Client: The target is a metal-dependent phosphoesterase from Bacteroidia, possibly a single domain of it, and the binder is a nanobody.

Target sequence: MQWFRADLHIHTVLSPCGDLEMSPERIVEEALRNELDVIAITDHNSTKQAPEVMALGREKGLLVLGGAEINTQEEVHCVALFEELVQLANFQDYLDAHLPGILNKPDLFGHQVWVNRNEEIMGEEQRLLWSALDQHLEEVSEKVRQLRGLFFPAHIDRPVNGLLRQLGFVPEQLQADALEVCQYSSEWEDDYSDLSEKFAIISNSDAHTLDQIGQRYTMLWMEDLTFCEIRLALSGQKGRKAKPMSR

Starting nanobody: QVQLQESGGGLVQPGSSLRLSCAASGFTSFIFKMHWVRQAPGKGPEWVSSIYVLGGYTNYATSVKGRFSISRDNPSKTLYLQMNSLRPEDSAVYYCAALTPEYRGGLPYLSQYRGQGTQVTVSS

A model of the two together, with the target as the first chain:
Amino acid sequence: MQWFRADLHIHTVLSPCGDLEMSPERIVEEALRNELDVIAITDHNSTKQAPEVMALGREKGLLVLGGAEINTQEEVHCVALFEELVQLANFQDYLDAHLPGILNKPDLFGHQVWVNRNEEIMGEEQRLLWSALDQHLEEVSEKVRQLRGLFFPAHIDRPVNGLLRQLGFVPEQLQADALEVCQYSSEWEDDYSDLSEKFAIISNSDAHTLDQIGQRYTMLWMEDLTFCEIRLALSGQKGRKAKPMSR
Amino acid sequence: QVQLQESGGGLVQPGSSLRLSCAASGFTSFIFKMHWVRQAPGKGPEWVSSIYVLGGYTNYATSVKGRFSISRDNPSKTLYLQMNSLRPEDSAVYYCAALTPEYRGGLPYLSQYRGQGTQVTVSS
């Protein structure tokens, strides 16, 4: 058992709000500079940038998980993470089927391109990635579970797109591996101890610029740096655990 | 000053109709999405319906689909919710919300604005 540092919520140049410097090589370099052991690439409603970053991470000794930050029909953000490229591709098919046909306007929302390690454009997403899927929070959670991914509502305490601010409570039937909080403190524990008893509480950067990477993170107490161990840490099984941190 | 002002709520009998309005004023940024959220006493907020200004795409919560209709007059920036076949469980404060892209340091961010709400009560 040892502690690993995780930042499981990072956007790239693909996201409308992502800095143009959020390219695969630059993200991996910054994650390593911040002494992160594992990161996740979670662009708004798209997985397409993740494979390039995952490949670079393998070369550089950084575990990179692929996934997305989903905007649900309720305007709640949640994160899905996957172990294998096949699961990631299947989830991309799900996203493509449920994202509305509203076209991006780059002059208003920025470009939505993903790039290779040499920063050459590999493709462009024509539909606006800020759109909400036609899927509810529980439907997204179920799809992620069917694909054997990890699922957590994102920044639940945030005024925009946070679960607690959009819904006022965590749905009783929601299956989640953790809850992400951006303002974790002793006041959080005093006010929401019932949630901390039911779910692992995690913290991630939600980075859109390089300097944000690793500024909030999660410590994972686990045997090895694998997806299976991360699942055990989030579920608190076999002596594994997760602890939210900030710098 | 950016403002959203809901109106058209009231006390009605089950099976009645109401039309809610939301007037938008003071917006200097493009409004790309508007939606209705409702909140009954002692309950969390519930998303009701959305409309995207680009393309006019609409969506509805399952509980209101087929009974409610969202629309927007784009020149006046006025949002509407036509509520038909009202039920006691539709009783709530109805809030209008708007999403706009804003820029800081050349990067777009979403800002959300919300009105003060209008009360709808469905009671026999």

What is the site like?

Consultant: It is mostly loops and helices, mixing nonpolar target residues such as I102, F109 and W130 with polar ones such as Q73 and E75. Every structure and outcome here is a computational prediction, not an assay result. Numbering runs sequentially along each chain, without an antibody scheme.

Client: The first step is Y109T, in the binder's CDR3. What happens?

Consultant: Predicted binding is about unchanged, so the start remains the working design. Either side chain only grazes target W130, which suggests the ring contributes little, although binder P108 does lose its contact with target C17.

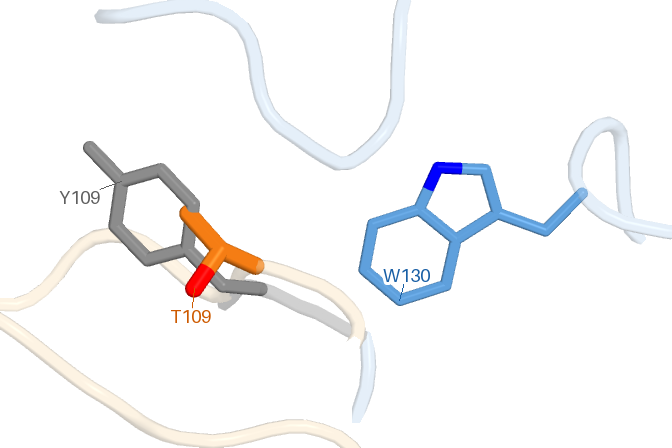
Y109T beside target W130, with the old side chain gray, the new one orange and target residues blue. Dashes in these pictures mark polar contacts in a single prediction; some don't hold up in repeat predictions, and the text doesn't count them.

Client: What about Y57L, in CDR2?

Consultant: It is predicted to impair binding. The tyrosine rests against target P100 and I102. With leucine, the complex cannot be modelled reliably, so there are no new contacts to interpret.

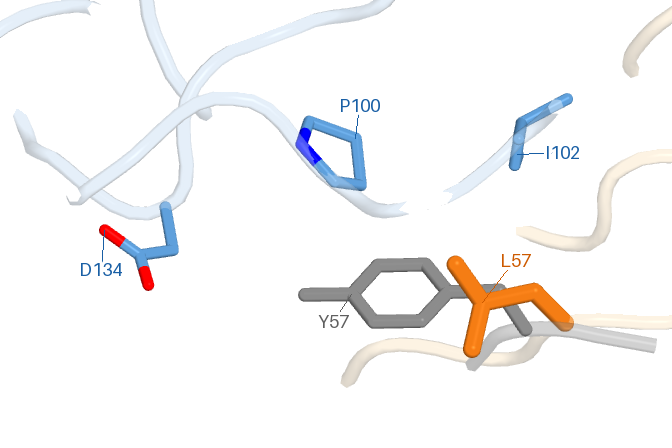
Y57L with target P100, I102 and D134.

Client: And Y57I?

Consultant: This too is predicted to impair binding. Isoleucine keeps target I102 but loses P100, while binder N59 gains packing against target Q73. A broad ring probably covers this patch better than a branched chain. Y57 stays.

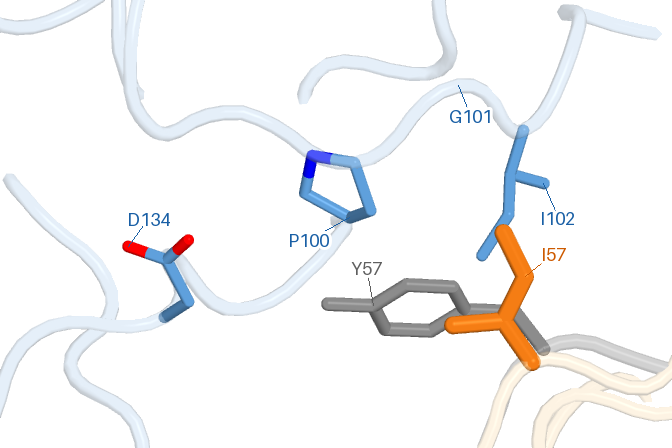
Y57I with target P100, G101, I102 and D134.

Client: What does P101V do in CDR3?

Consultant: It is predicted to improve binding and enters the working design. Both residues lie against target F109. Elsewhere, binder N59 gains packing with target Q73, and binder P45 loses target L167. The contacts offer no clear explanation, though removing proline's backbone constraint may let the loop settle better.

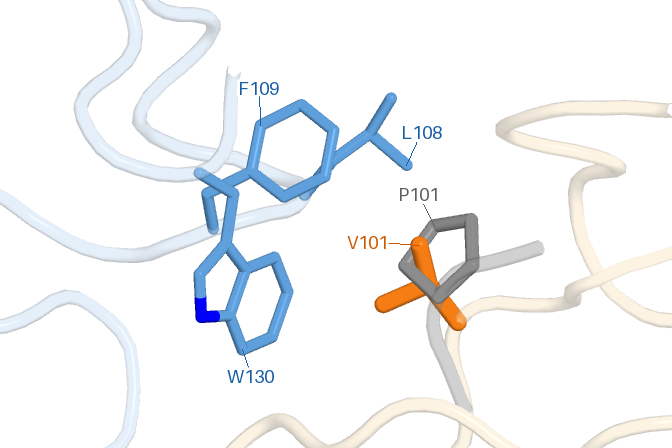
P101V with target L108, F109 and W130.

Client: How does F32A, in CDR1, fare?

Consultant: The edit is predicted to impair binding and is dropped. Phenylalanine reaches target F109, L128 and W130, whereas alanine misses L128. Binder Y103 gains a hydrogen bond to the backbone of target D107, but that apparently cannot make up for the lost nonpolar bulk.

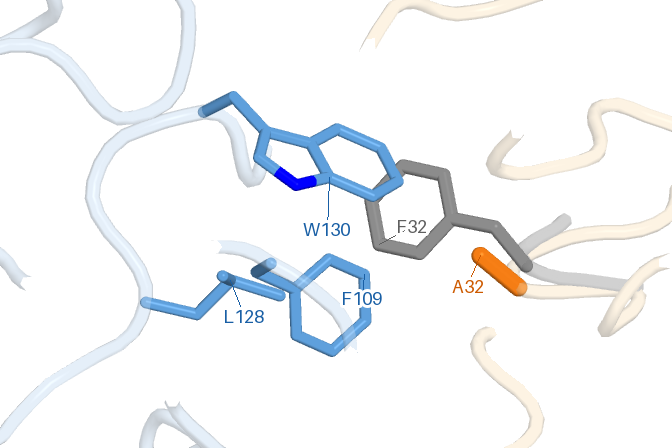
F32A with target F109, L128 and W130.

Client: Suppose F32W, Y52V and P108V come together, one in each CDR?

Consultant: They are predicted to impair binding severely, and none is kept. In the working design, binder F32 and P108 both meet target F109 and W130. Binder Y52 lies against target I102 and S131 and hydrogen-bonds to E75 and the A132 backbone, which valine's side chain cannot do. The variant has no trustworthy placement, and no single edit can be blamed.

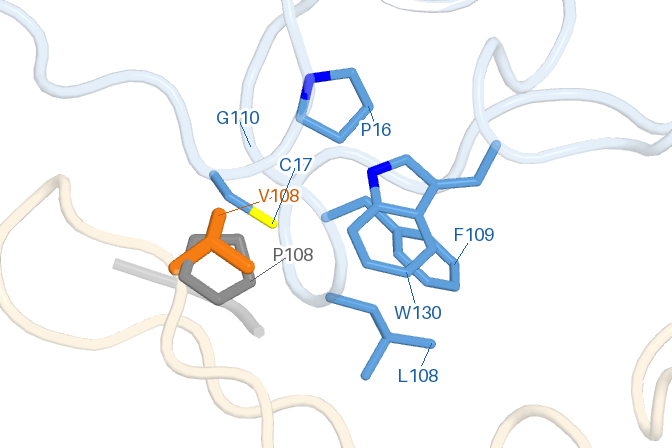
P108V with target residues including C17, F109 and W130.

Client: What about L99K, V101P and Y109T, all in CDR3?

Consultant: This set is predicted to impair binding, so the working design stands. Binder L99 only brushes target V160, while K99 forms a salt bridge with target E75. Binder positions 101 and 109 keep their contacts, but binder L54 loses target F109. Undoing P101V may contribute; in any case, a new salt bridge does not guarantee a gain.

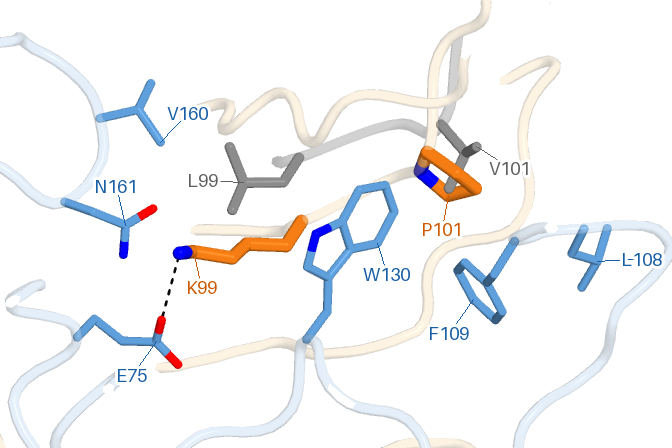
V101P and L99K with target residues including E75, F109 and V160.

Client: And Y103R, L110P and Q112Y, in the same loop?

Consultant: Together they are predicted to improve binding, and all three are carried forward. Binder Y112 settles against target V160, which glutamine only skims, and P110 keeps leucine's contact with target W130. Binder R103 gives up tyrosine's packing and backbone hydrogen bond with target L108, just grazing D107. Better cover of nonpolar V160 is a possible reason, but this step does not separate the edits.

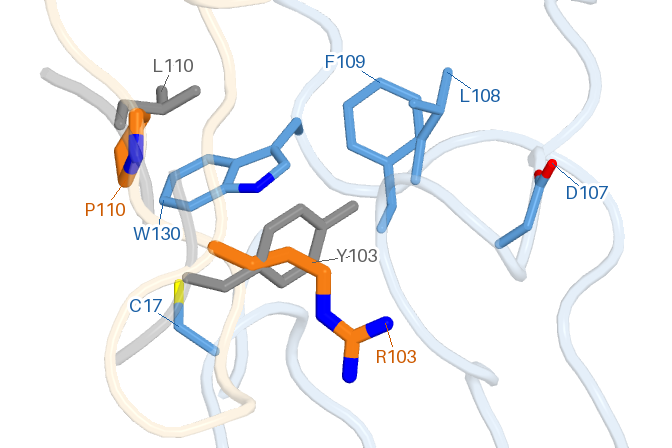
Y103R and L110P with target residues including D107, L108 and W130.

Client: What comes of pairing F32M with Y57L?

Consultant: The pair is predicted to impair binding greatly and is set aside. The contacts do not explain it. Binder M32 keeps target F109 and W130 and adds L128, L57 keeps target P100 and I102, and binder F30 gains target F109. Flat rings may simply fit better, in line with the earlier single edits at both positions.

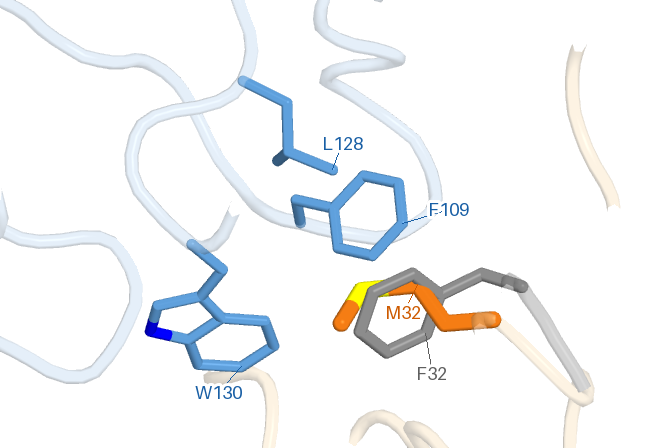
F32M with target F109, L128 and W130.

Client: How about Y52H, L54H and Y57V, in CDR2?

Consultant: They are predicted to impair binding sharply, so none stays. Binder H52 retains target I102 and S131 but loses the hydrogen bond to the A132 backbone. H54 keeps target K105 and trades F109 for I102, while V57 loses target P100. Smaller or more polar side chains probably suit this largely nonpolar surface less well.

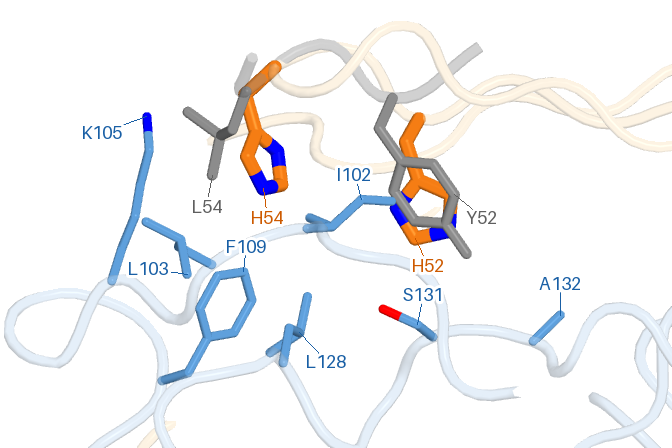
Y52H and L54H with target residues including I102, K105, S131 and A132.

Client: What does Y112S do in CDR3?

Consultant: Predicted binding holds about level, and the working design keeps Y112. Serine hardly reaches target V160, while binder R103 gains a hydrogen bond to the backbone of target L108. That may compensate, but the result cautions against crediting the Y112 ring with the earlier gain.

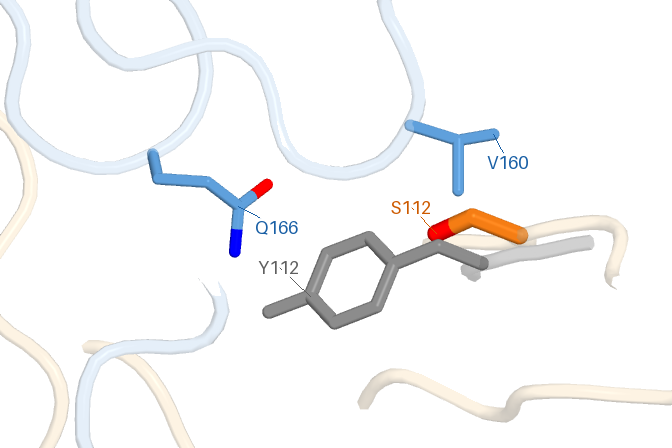
Y112S with target V160 and Q166.

Client: And Y52M by itself?

Consultant: Methionine is predicted to impair binding and is not adopted. It still meets target I102 but loses S131 and the hydrogen bond to the A132 backbone. New hydrogen bonds from binder K33 and P45 to the target backbone, at W130 and G168 respectively, do not appear to compensate. Tyrosine likely suits this spot by offering both a ring and a hydroxyl.

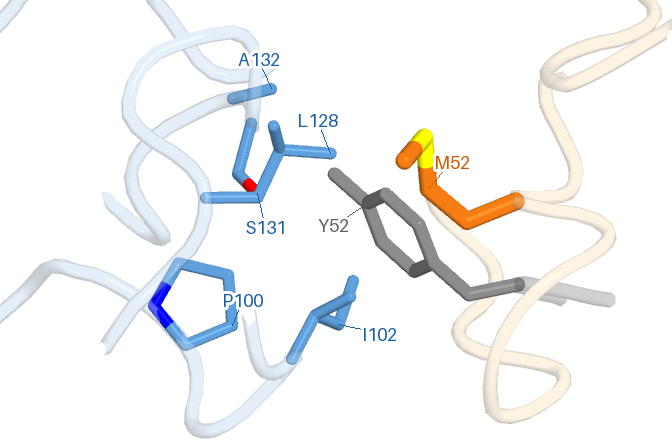
Y52M with target residues including I102, S131 and A132.

Client: What happens with H35G, in CDR1?

Consultant: There is little change in predicted binding, so H35 remains. Histidine is only marginally in touch with target E75, and glycine has no lasting contact, which suggests a minor role. Binder Y57 meanwhile gains packing and a backbone hydrogen bond with target A132.

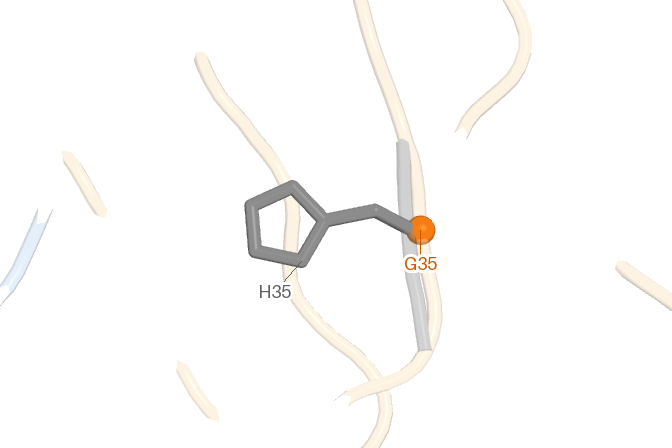
H35G, with the old binder laid onto the new pose and no target residue near enough to draw.

Client: What about K33L in CDR1 with V53L in CDR2?

Consultant: This step is predicted to improve binding greatly, and both edits join the working design. Binder K33 forms a salt bridge with target E75, whereas L33 rests against that residue. Position 53 has no persistent target contact before or after, and binder P45 gains a backbone-to-backbone hydrogen bond with target G168. Burying lysine may cost more in lost hydration than its salt bridge repays, though V53L could also help by shaping CDR2.

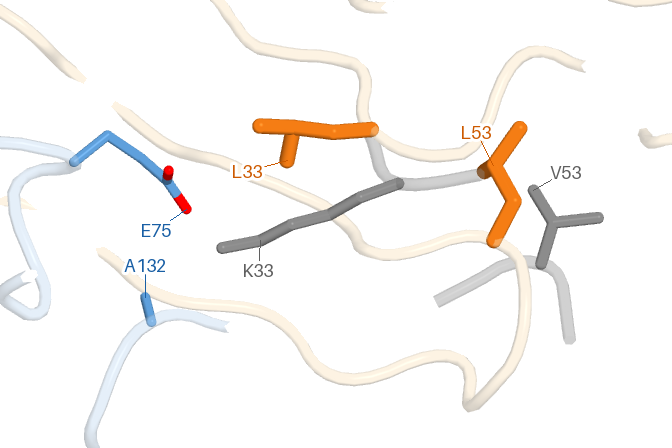
K33L and V53L with target E75 and A132.

Client: And H35Q in CDR1 with S50K and Y52F in CDR2?

Consultant: The combination is predicted to impair binding heavily and is discarded. Beforehand, binder H35 and S50 lightly touch target Q166 and E75 respectively, and binder Y52 hydrogen-bonds to target E75 and the A132 backbone. Phenylalanine lacks the hydroxyl for those bonds, and lysine may crowd the site, but without a dependable model of the variant, both ideas are inferences.

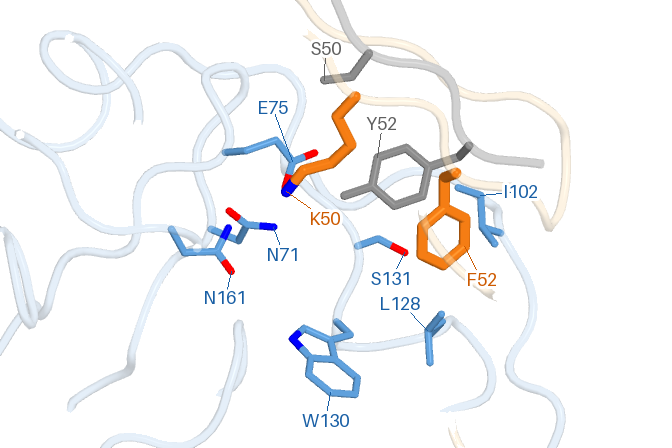
Y52F and S50K with target residues including E75, I102 and S131.

Client: Which design ranks best overall?

Consultant: The one carrying K33L, V53L, P101V, Y103R, L110P and Q112Y. These edits are predicted to improve binding greatly over the start, and the interface is modelled with confidence.

Final sequence: QVQLQESGGGLVQPGSSLRLSCAASGFTSFIFLMHWVRQAPGKGPEWVSSIYLLGGYTNYATSVKGRFSISRDNPSKTLYLQMNSLRPEDSAVYYCAALTVERRGGLPYPSYYRGQGTQVTVSS

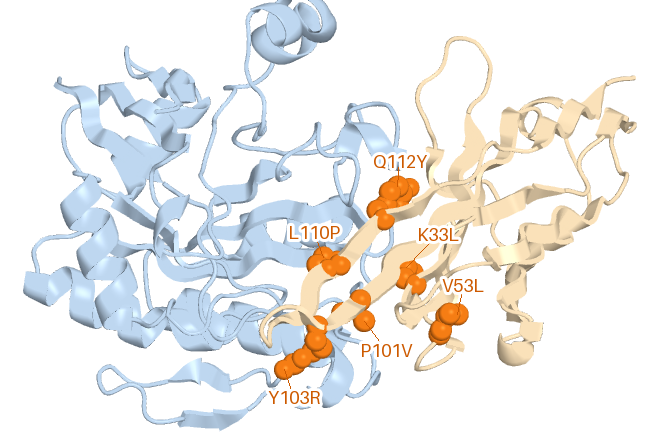
The whole final complex, with the target pale blue, the binder pale orange and side chains that differ from the start as orange spheres.

Client: So what does this target want from a binder?

Consultant: The predictions favor nonpolar cover for target F109 and W130, supplied by phenylalanine at binder position 32, valine at 101 and proline at 108. They favor two CDR2 tyrosines: Y52, hydrogen-bonding to target E75 and the A132 backbone, and Y57, lying across target P100 and I102. Beside target E75, they prefer leucine to lysine at binder position 33, at least alongside L53. Binder R103, P110 and Y112 are favored as a set, and framework P45 and W47 add backbone hydrogen bonds to target G168 and Q166.

Binder positions 35, 109 and 112 each appear to tolerate a smaller residue. The predictions argue against shrinking F32, replacing either CDR2 tyrosine with an aliphatic side chain, or assuming that target E75 needs a positively charged partner.